Q: The target is a DUF6911 family protein from Xanthomonas, possibly a single domain of it: MSIIEEKMIKLGGYILSKDGEREQLTVLPNPSLSDVENYIDALSLSSGALSAWIDPKPEIGPYDLRLHAECGRFIIMLCKYMEDGDHEVDDILNTEAEKRTTEILGKPYYESSVTRNIDLIKMCFSDFLKKGNISPENLVTDW
The starting binder is a nanobody: QVQLQESGGGLVQPGGSLRLSCAASGTTFSRPLNGWYRQAPGKERELVASIFSTNITGYAESVEGRFTISRDNVKNTLYLQMNSLKPEDTAMYYCRDWSTSSWGQGTQVTVSS

Backbone model:
């Protein structure tokens, strides 16, 4: 029986001032649900980004849940390793084809992937902390 | 381990002002994320103002321009200056150091003629 490596989730990111100055969020190993909610609350009143990532990274499957926030608008993405060693980034809230885009932090996203629903964002991060993945039943269209 | 005590609430007429204080004990406000929350009767608790270690601030739309968050690191105290108060601002107000998972007792603000 070889030594079993322990996996942990780490939480970190940054906030942006109105003039573009950045403050790094302290990286929290094994964050509590309260840690996650506090960081998401902070981003709800500002701009910036938040990630929860698995360390050490898995060979296949989800490894990073990413949030971009701008003035109360959120987009959330799940990063996964594929069997061929490449990776895929899913806009996990986009369940329909959408032609219109909007910008968040200077990058275009489909409007159907953008939400103002902070409770949905908190739920997604909570699932990732518990499971290392996102449960489809927690996705709510709130465009 | 940080313990937080809110004060400065009270009864005030619409258009009035209050200054809330939050004294931290045990340690300083040591993390970059501090905030003021409120909970009105029948509503969920909401973040109304935040301040970061670089003094970047954020405000809920409902209070922007009327409330000002500030911090005095010498006194180890977080403040919320509340001007032009409206009946809608009536709530229990809480401060929070985001290194903690618990809530204090809060301070009641009531805006009524």
């Amino acid at each position: 029986m070889s030594i079993i490596e322990e996996k942990m989730i780490k939480l970190g990111g940054y906030i942006l001032s109105k003039d573009g100055e950045r403050e790094q969020l302290t990286v929290l190993p094994n964050p509590s649900l309260s840690d996650v909610e506090n960081y998401i609350d902070a981003l709800s009143l500002s701009s910036g980004a938040l990630s929860a990532w698995i360390d050490p990274k898995p060979e296949i499957g989800p490894y990073d849940l990413r949030l971009h926030a701008e003035c109360g608008r959120f987009i959330i993405m799940l990063c996964k390793y594929m069997e061929d060693g490449d990776h895929e980034v899913d806009d996990i809230l986009n369940t329909e084809a959408e032609k219109r885009t909007t910008e968040i932090l200077g990058k275009p996203y489909y409007e159907s992937s953008v939400t103002r629903n902070i409770d949905l964002i908190k739920m997604c991060f909570s699932d990732f902390l518990k499971k290392g993945n996102i449960s489809p039943e927690n996705l709510v269209t709130d465009w | 381990q940080v313990q937080l005590q809110e004060s400065g609430g009270g009864l005030v007429q619409p258009g009035g002002s209050l200054r809330l204080s939050c004294a931290a004990s045990g340690t300083t406000f040591s993390r970059p994320l501090n905030g003021w929350y409120r909970q009105a009767p029948g509503k969920e608790r909401e973040l109304v103002a935040s301040i970061f270690s670089t003094n970047i601030t954020g405000y809920a739309e409902s209070v922007e321009g009327r409330f000002t968050i500030s911090r005095d690191n010498v006194k180890n105290t977080l403040y919320l200056q509340m001007n032009s108060l409206k009946p809608e601002d009536t709530a229990m107000y809480y401060c929070r150091d985001w290194s903690t998972s618990s809530w204090g007792q809060g301070t009641q603000v009531t805006v009524s003629s």
Where do they meet?

A: The site combines a helical surface of the target, including Asn38, Tyr39, Asp41, Ala42 and Leu45, with strands carrying Ile15, Ser17 and Glu23. The nanobody's CDR2 lies against the strands, while CDR1, CDR3 and part of the framework meet the helical surface. Numbering is sequential along each chain, without an antibody scheme. All structures and binding outcomes here are computed, and none is measured.

Q: The starting nanobody is the running best. What does P32L+W98E do to it?

A: Predicted affinity is much lower. In the starting design, CDR1's Pro32 only grazes target Glu23, while CDR3's Trp98 rests against target Asn38 and Ala42 and makes a backbone hydrogen bond with Asn38. The variant cannot be placed reliably, so its contacts are unknown. Putting a negative charge near target Asp41 is a plausible cost.

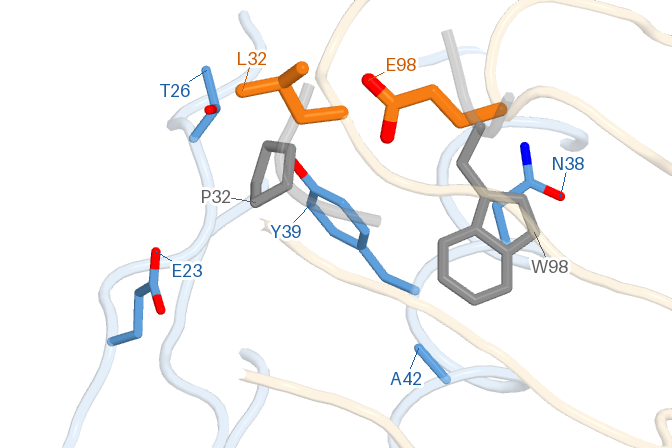
W98E and P32L near target Glu23, Asn38, Tyr39 and Ala42, with old side chains gray, new ones orange and target residues blue. Throughout, dashed lines are the polar contacts of just the one model drawn; only those that persist from model to model count as bonds in the text.

Q: And P32T+F52W?

A: The calculation disfavors it, and again gives no dependable pose. Phe52 of CDR2 bridges the two parts of the site, touching target Ile15, Glu23 and Ala42. Tryptophan may be too bulky there, though the change at 32 could also contribute.

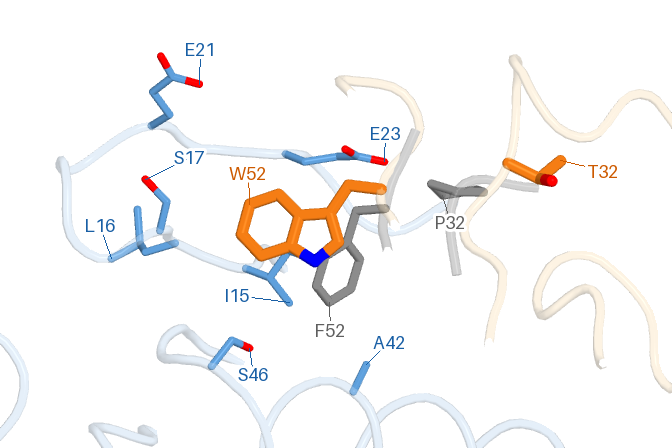
F52W and P32T with target Ile15, Ser17, Glu23 and Ala42.

Q: How does T54N+Y59W fare?

A: It is a large predicted loss, with no trustworthy placement. Both changes are in CDR2, where Thr54 hydrogen-bonds to target Glu23 through backbone and side chain, and Tyr59 just brushes target Leu45. Asparagine may not reproduce the geometry of the threonine hydroxyl.

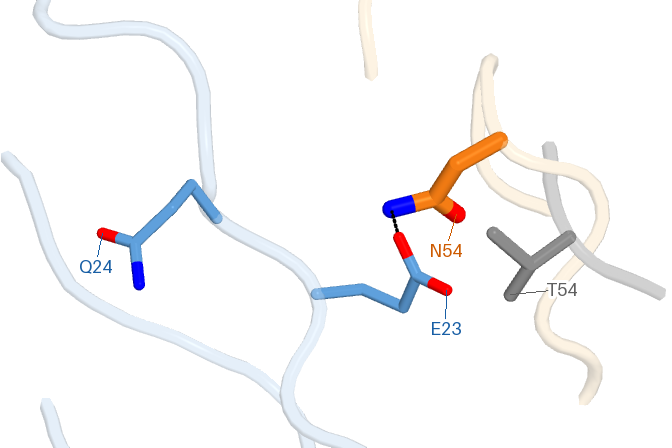
T54N beside target Glu23 and Gln24.

Q: What about I56R+Y59F?

A: This pair is strongly disfavored by the calculation. The nanobody's Ile56 lies against target Ser17, and a long, charged arginine may fit that spot poorly. Position 59 only sheds a hydroxyl, but without a reliable pose the cause stays open.

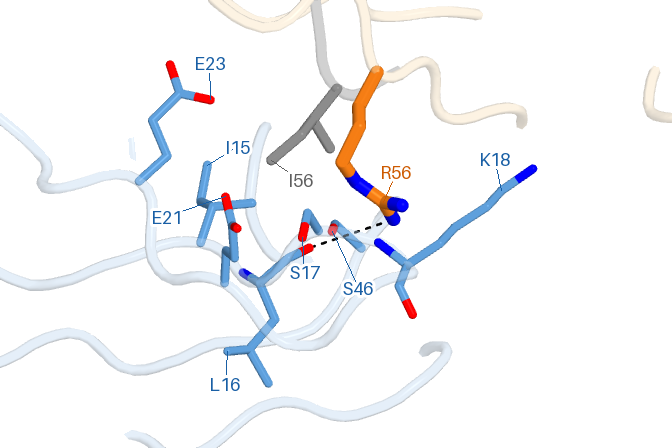
I56R among target Ile15, Ser17, Lys18, Glu21 and Glu23.

Q: What happens with L33Y+F52R?

A: Predicted affinity falls sharply, and the binding mode becomes uncertain. CDR1's Leu33 sits against target Tyr39, and the nanobody's Phe52 covers target Ile15 and Ala42. Enlarging one nonpolar contact and charging the other could each disturb the packing.

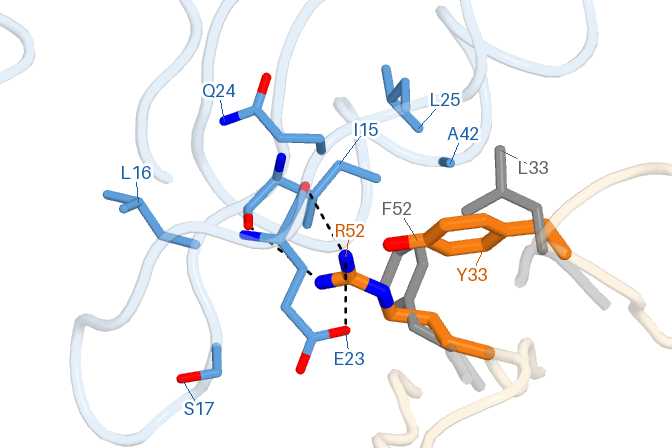
F52R and L33Y with target Ile15, Glu23, Leu25 and Ala42.

Q: How does T54S+W98M compare?

A: Predicted affinity is higher, and this variant becomes the running best. Ser54 keeps the threonine's hydrogen bonds and packing with target Glu23. Met98 keeps the backbone bond and packing with target Asn38 but gives up Ala42, while the nanobody's Phe52 now reaches target Leu25. Slimmer side chains may let the loops settle better, though neither change can be credited alone.

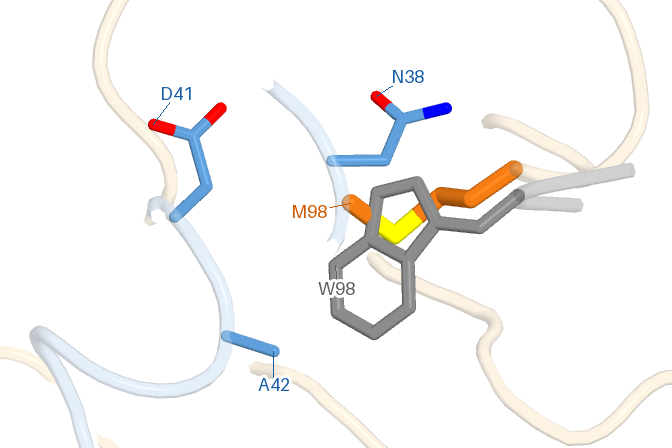
W98M beside target Asn38, Asp41 and Ala42.

Q: Building on that, what does T100R+S101R do?

A: It brings a large predicted loss. These CDR3 positions previously only skimmed the target around Ser34 and Asn38. Arg100 now makes a backbone hydrogen bond with target Asn38, and Arg101 leans on target Ser34. However, the nanobody's Arg96 loses the bond it had by now formed with Asn38, and its Phe52 leaves target Ala42. The long side chains seem to displace more useful contacts.

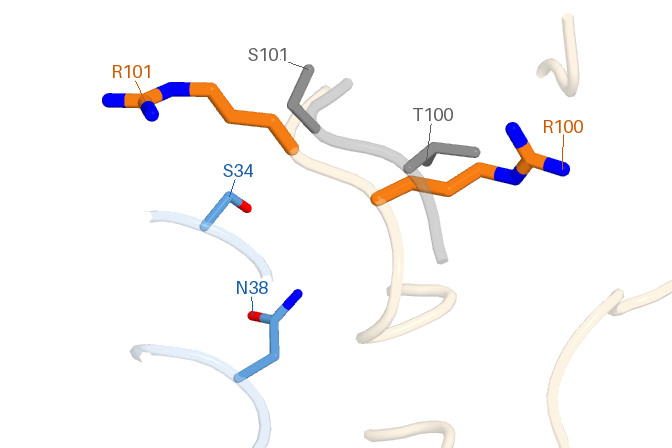
S101R and T100R near target Ser34 and Asn38.

Q: And N55D+I56T, in CDR2?

A: Predicted affinity is far lower. Position 55 has no lasting target contact as either residue. Thr56 hydrogen-bonds to target Glu23, but the isoleucine's packing against target Ser17 and Glu21 is gone. That may be a poor trade, and an added negative charge near these glutamates could also hurt.

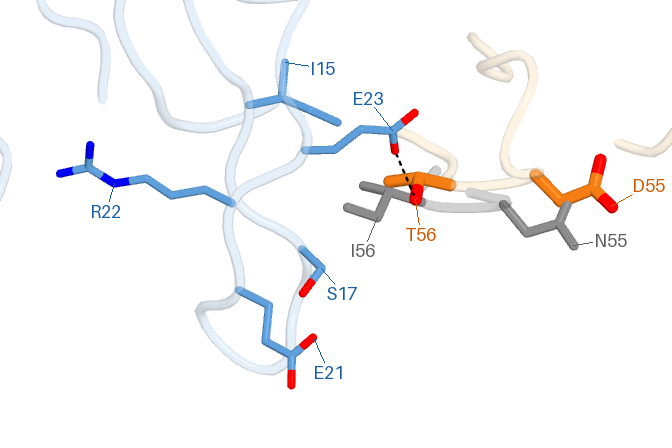
I56T and N55D with target Ser17, Glu21 and Glu23.

Q: What comes of P32Q+S101N?

A: The calculation favors it, so it takes over as the running best. Ser101 hardly reached target Ser34, whereas Asn101 hydrogen-bonds to target Asn38, and framework Tyr37 now packs against target Asp41. Gln32 has no persistent contact, where proline grazed target Glu23 and Thr26. The new pairing of amides is the likelier explanation, though it is not tested alone.

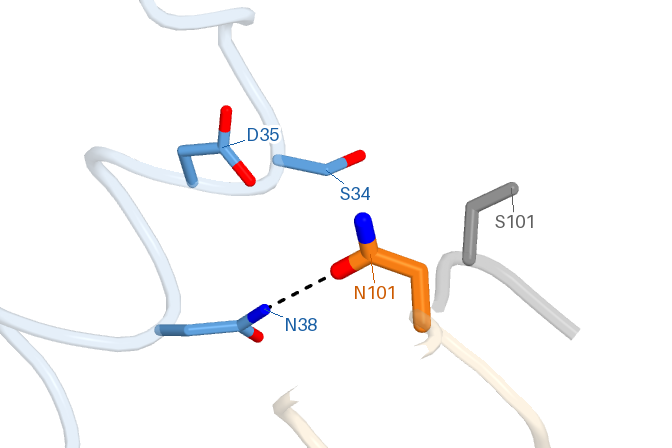
S101N near target Ser34, Asp35 and Asn38.

Q: What is the result of R31T+S99T?

A: It is a predicted gain and becomes the running best. CDR1 position 31 has no regular target contact before or after, and CDR3 position 99 goes from none to a faint touch on target Asp35. The contacts do not explain this result.

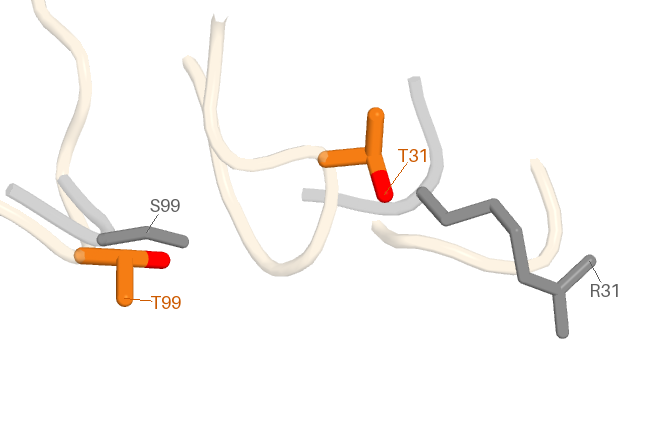
S99T and R31T, with no target residue near enough to be drawn.

Q: How about T28N+N101G?

A: Predicted affinity drops a long way. CDR1 position 28 stays off the target either way, while Gly101 only brushes target Asn38 and loses the asparagine's hydrogen bond. This supports a real role for that bond, although glycine may also loosen CDR3.

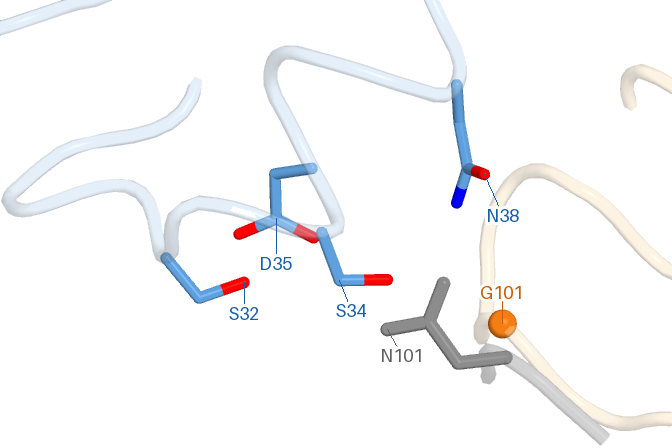
N101G with target Ser32, Ser34, Asp35 and Asn38.

Q: What does S54H+M98K do?

A: The calculation strongly disfavors it and finds no convincing pose. Histidine replaces the small hydroxyl group bonded to target Glu23, and lysine puts a charge where methionine lay against target Asn38. Both charged replacements at 98 appear in poorly ranked variants, which suggests a preference for a neutral side chain, though each comes with another change.

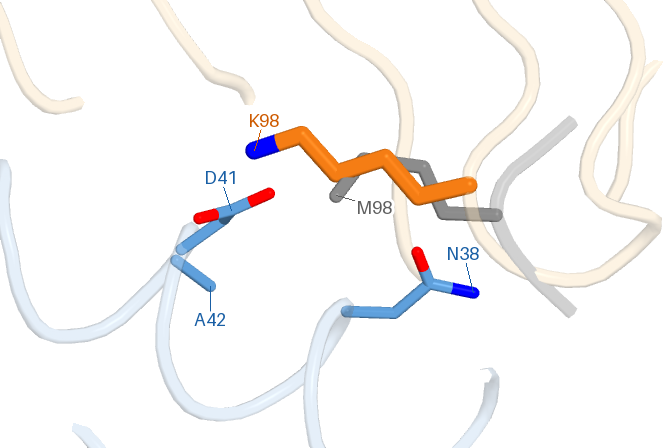
M98K beside target Asn38, Asp41 and Ala42.

Q: And F52Y+I56Y?

A: The predicted loss is large. Tyr52 keeps target Ile15, Glu23 and Leu25 and hydrogen-bonds to the target's Thr26 backbone, but leaves Ala42. Tyr56 spreads over target Ile15, Leu16, Ser17, Arg22 and Glu23, leaving Glu21. Meanwhile the nanobody's Ser53 loses both bonds to Glu23, and its Leu33 comes off target Tyr39. The larger rings appear to shift the binder away from established contacts.

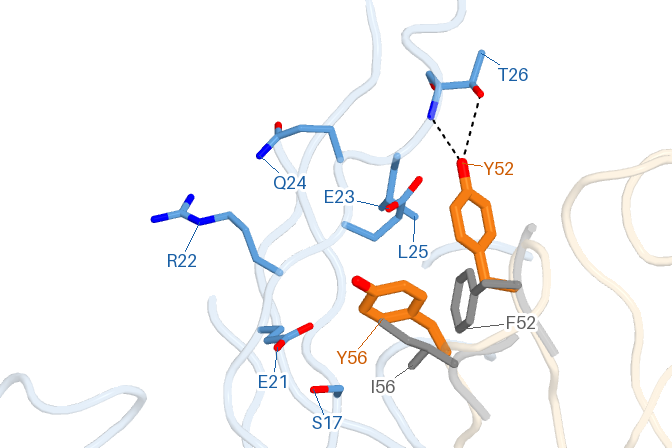
I56Y and F52Y with target Ser17, Arg22, Glu23, Leu25 and Thr26.

Q: Where does Q32R+S50T land?

A: Predicted affinity is about the same, so the running best stands. Arg32 reaches target Leu28, where glutamine at most grazed Glu23 and Thr26. In CDR2, Thr50 turns a light touch on target Ala42 into packing. The nanobody also loses Tyr37's hydrogen bond to target Asp41 and Phe52's contact with target Glu23, so the effects may cancel.

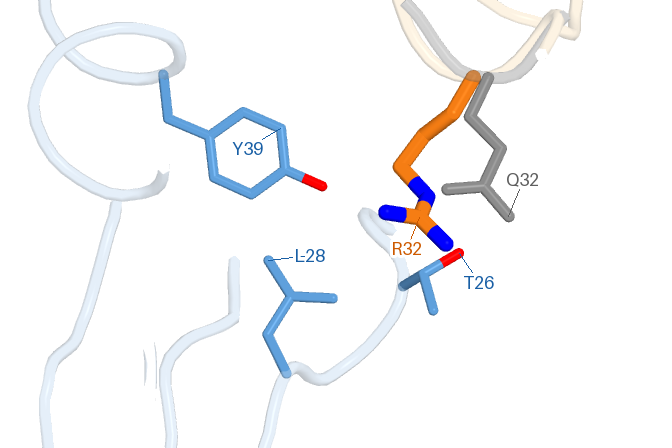
Q32R near target Thr26, Leu28 and Tyr39.

Q: What about F52R+G58D?

A: It is heavily disfavored by the calculation. Arg52 forms a salt bridge with target Glu23 and a hydrogen bond to the target's Leu16 backbone, but abandons Leu25 and Ala42. Asp58 presses on target Leu45, which glycine scarcely reached, putting a charge against a nonpolar side chain. The nanobody also loses Ser53's backbone bond to target Glu23, Ile56's contact with target Glu21 and Glu64's salt bridge with target Lys18. The new polar bonds evidently do not compensate.

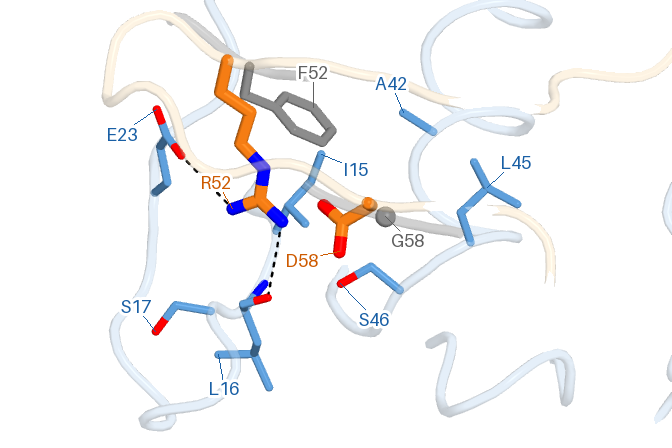
F52R and G58D with target Leu16, Glu23, Ala42 and Leu45.

Q: And Q32H+S50N?

A: The prediction is essentially unchanged, and neither change is kept. His32 makes no consistent contact, while Asn50 packs against target Ala42, which serine only brushed. As with threonine at 50, closer contact there brings no evident benefit.

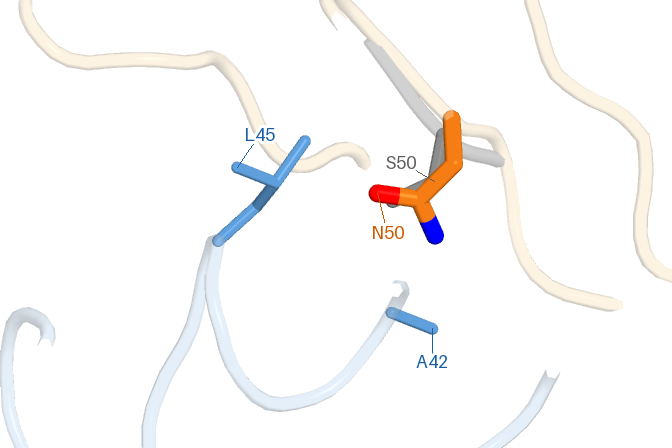
S50N beside target Ala42 and Leu45.

Q: Which design is best overall?

A: The one carrying R31T+P32Q+T54S+W98M+S99T+S101N. Its predicted affinity is much higher than that of the start, and its interface is modelled with confidence. Its sequence is: QVQLQESGGGLVQPGGSLRLSCAASGTTFSTQLNGWYRQAPGKERELVASIFSSNITGYAESVEGRFTISRDNVKNTLYLQMNSLKPEDTAMYYCRDMTTNSWGQGTQVTVSS

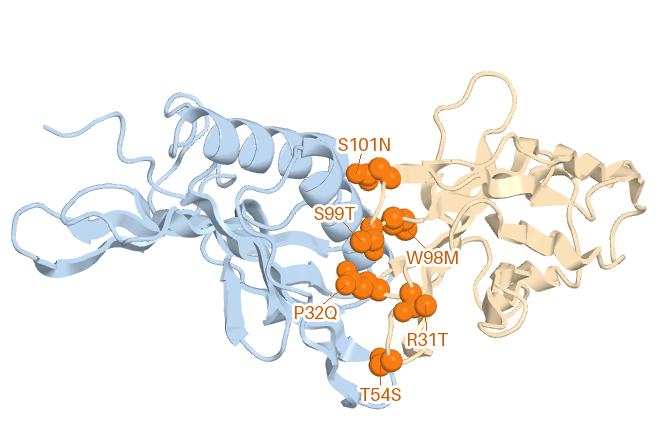
The whole final complex, with the target pale blue, the binder pale orange and side chains that differ from the start as orange spheres.

Q: What does this target want from a binder?

A: On the strands, the predictions favor small hydroxyl side chains at binder positions 53 and 54, bonding to target Glu23. They favor phenylalanine at 52, spanning target Ile15, Leu25 and Ala42, and isoleucine at 56, against target Ser17 and Glu21. Every variant replacing either of those two is disfavored.

On the helical surface, they favor surrounding target Asn38 with hydrogen bonds from the binder's Arg96, Asn101 and the backbone at 98, where a neutral side chain such as methionine also packs. The best design keeps its Leu33 on target Tyr39 and Ala42. Its framework contributes Tyr37 at target Asp41, Leu47 on target Leu45 and Glu64 paired with target Lys18, though these positions are never varied. Binder positions 32 and 50 accept several polar residues.

The predictions argue against extra bulk or charge at 52 and 56, larger residues at 54, charge at 98 and paired arginines at 100 and 101. Because the changes come in pairs, each single-position preference is an inference. The recurring pattern is that new contacts bring no predicted gain when they disrupt the hydrogen bonding around target Glu23 and Asn38.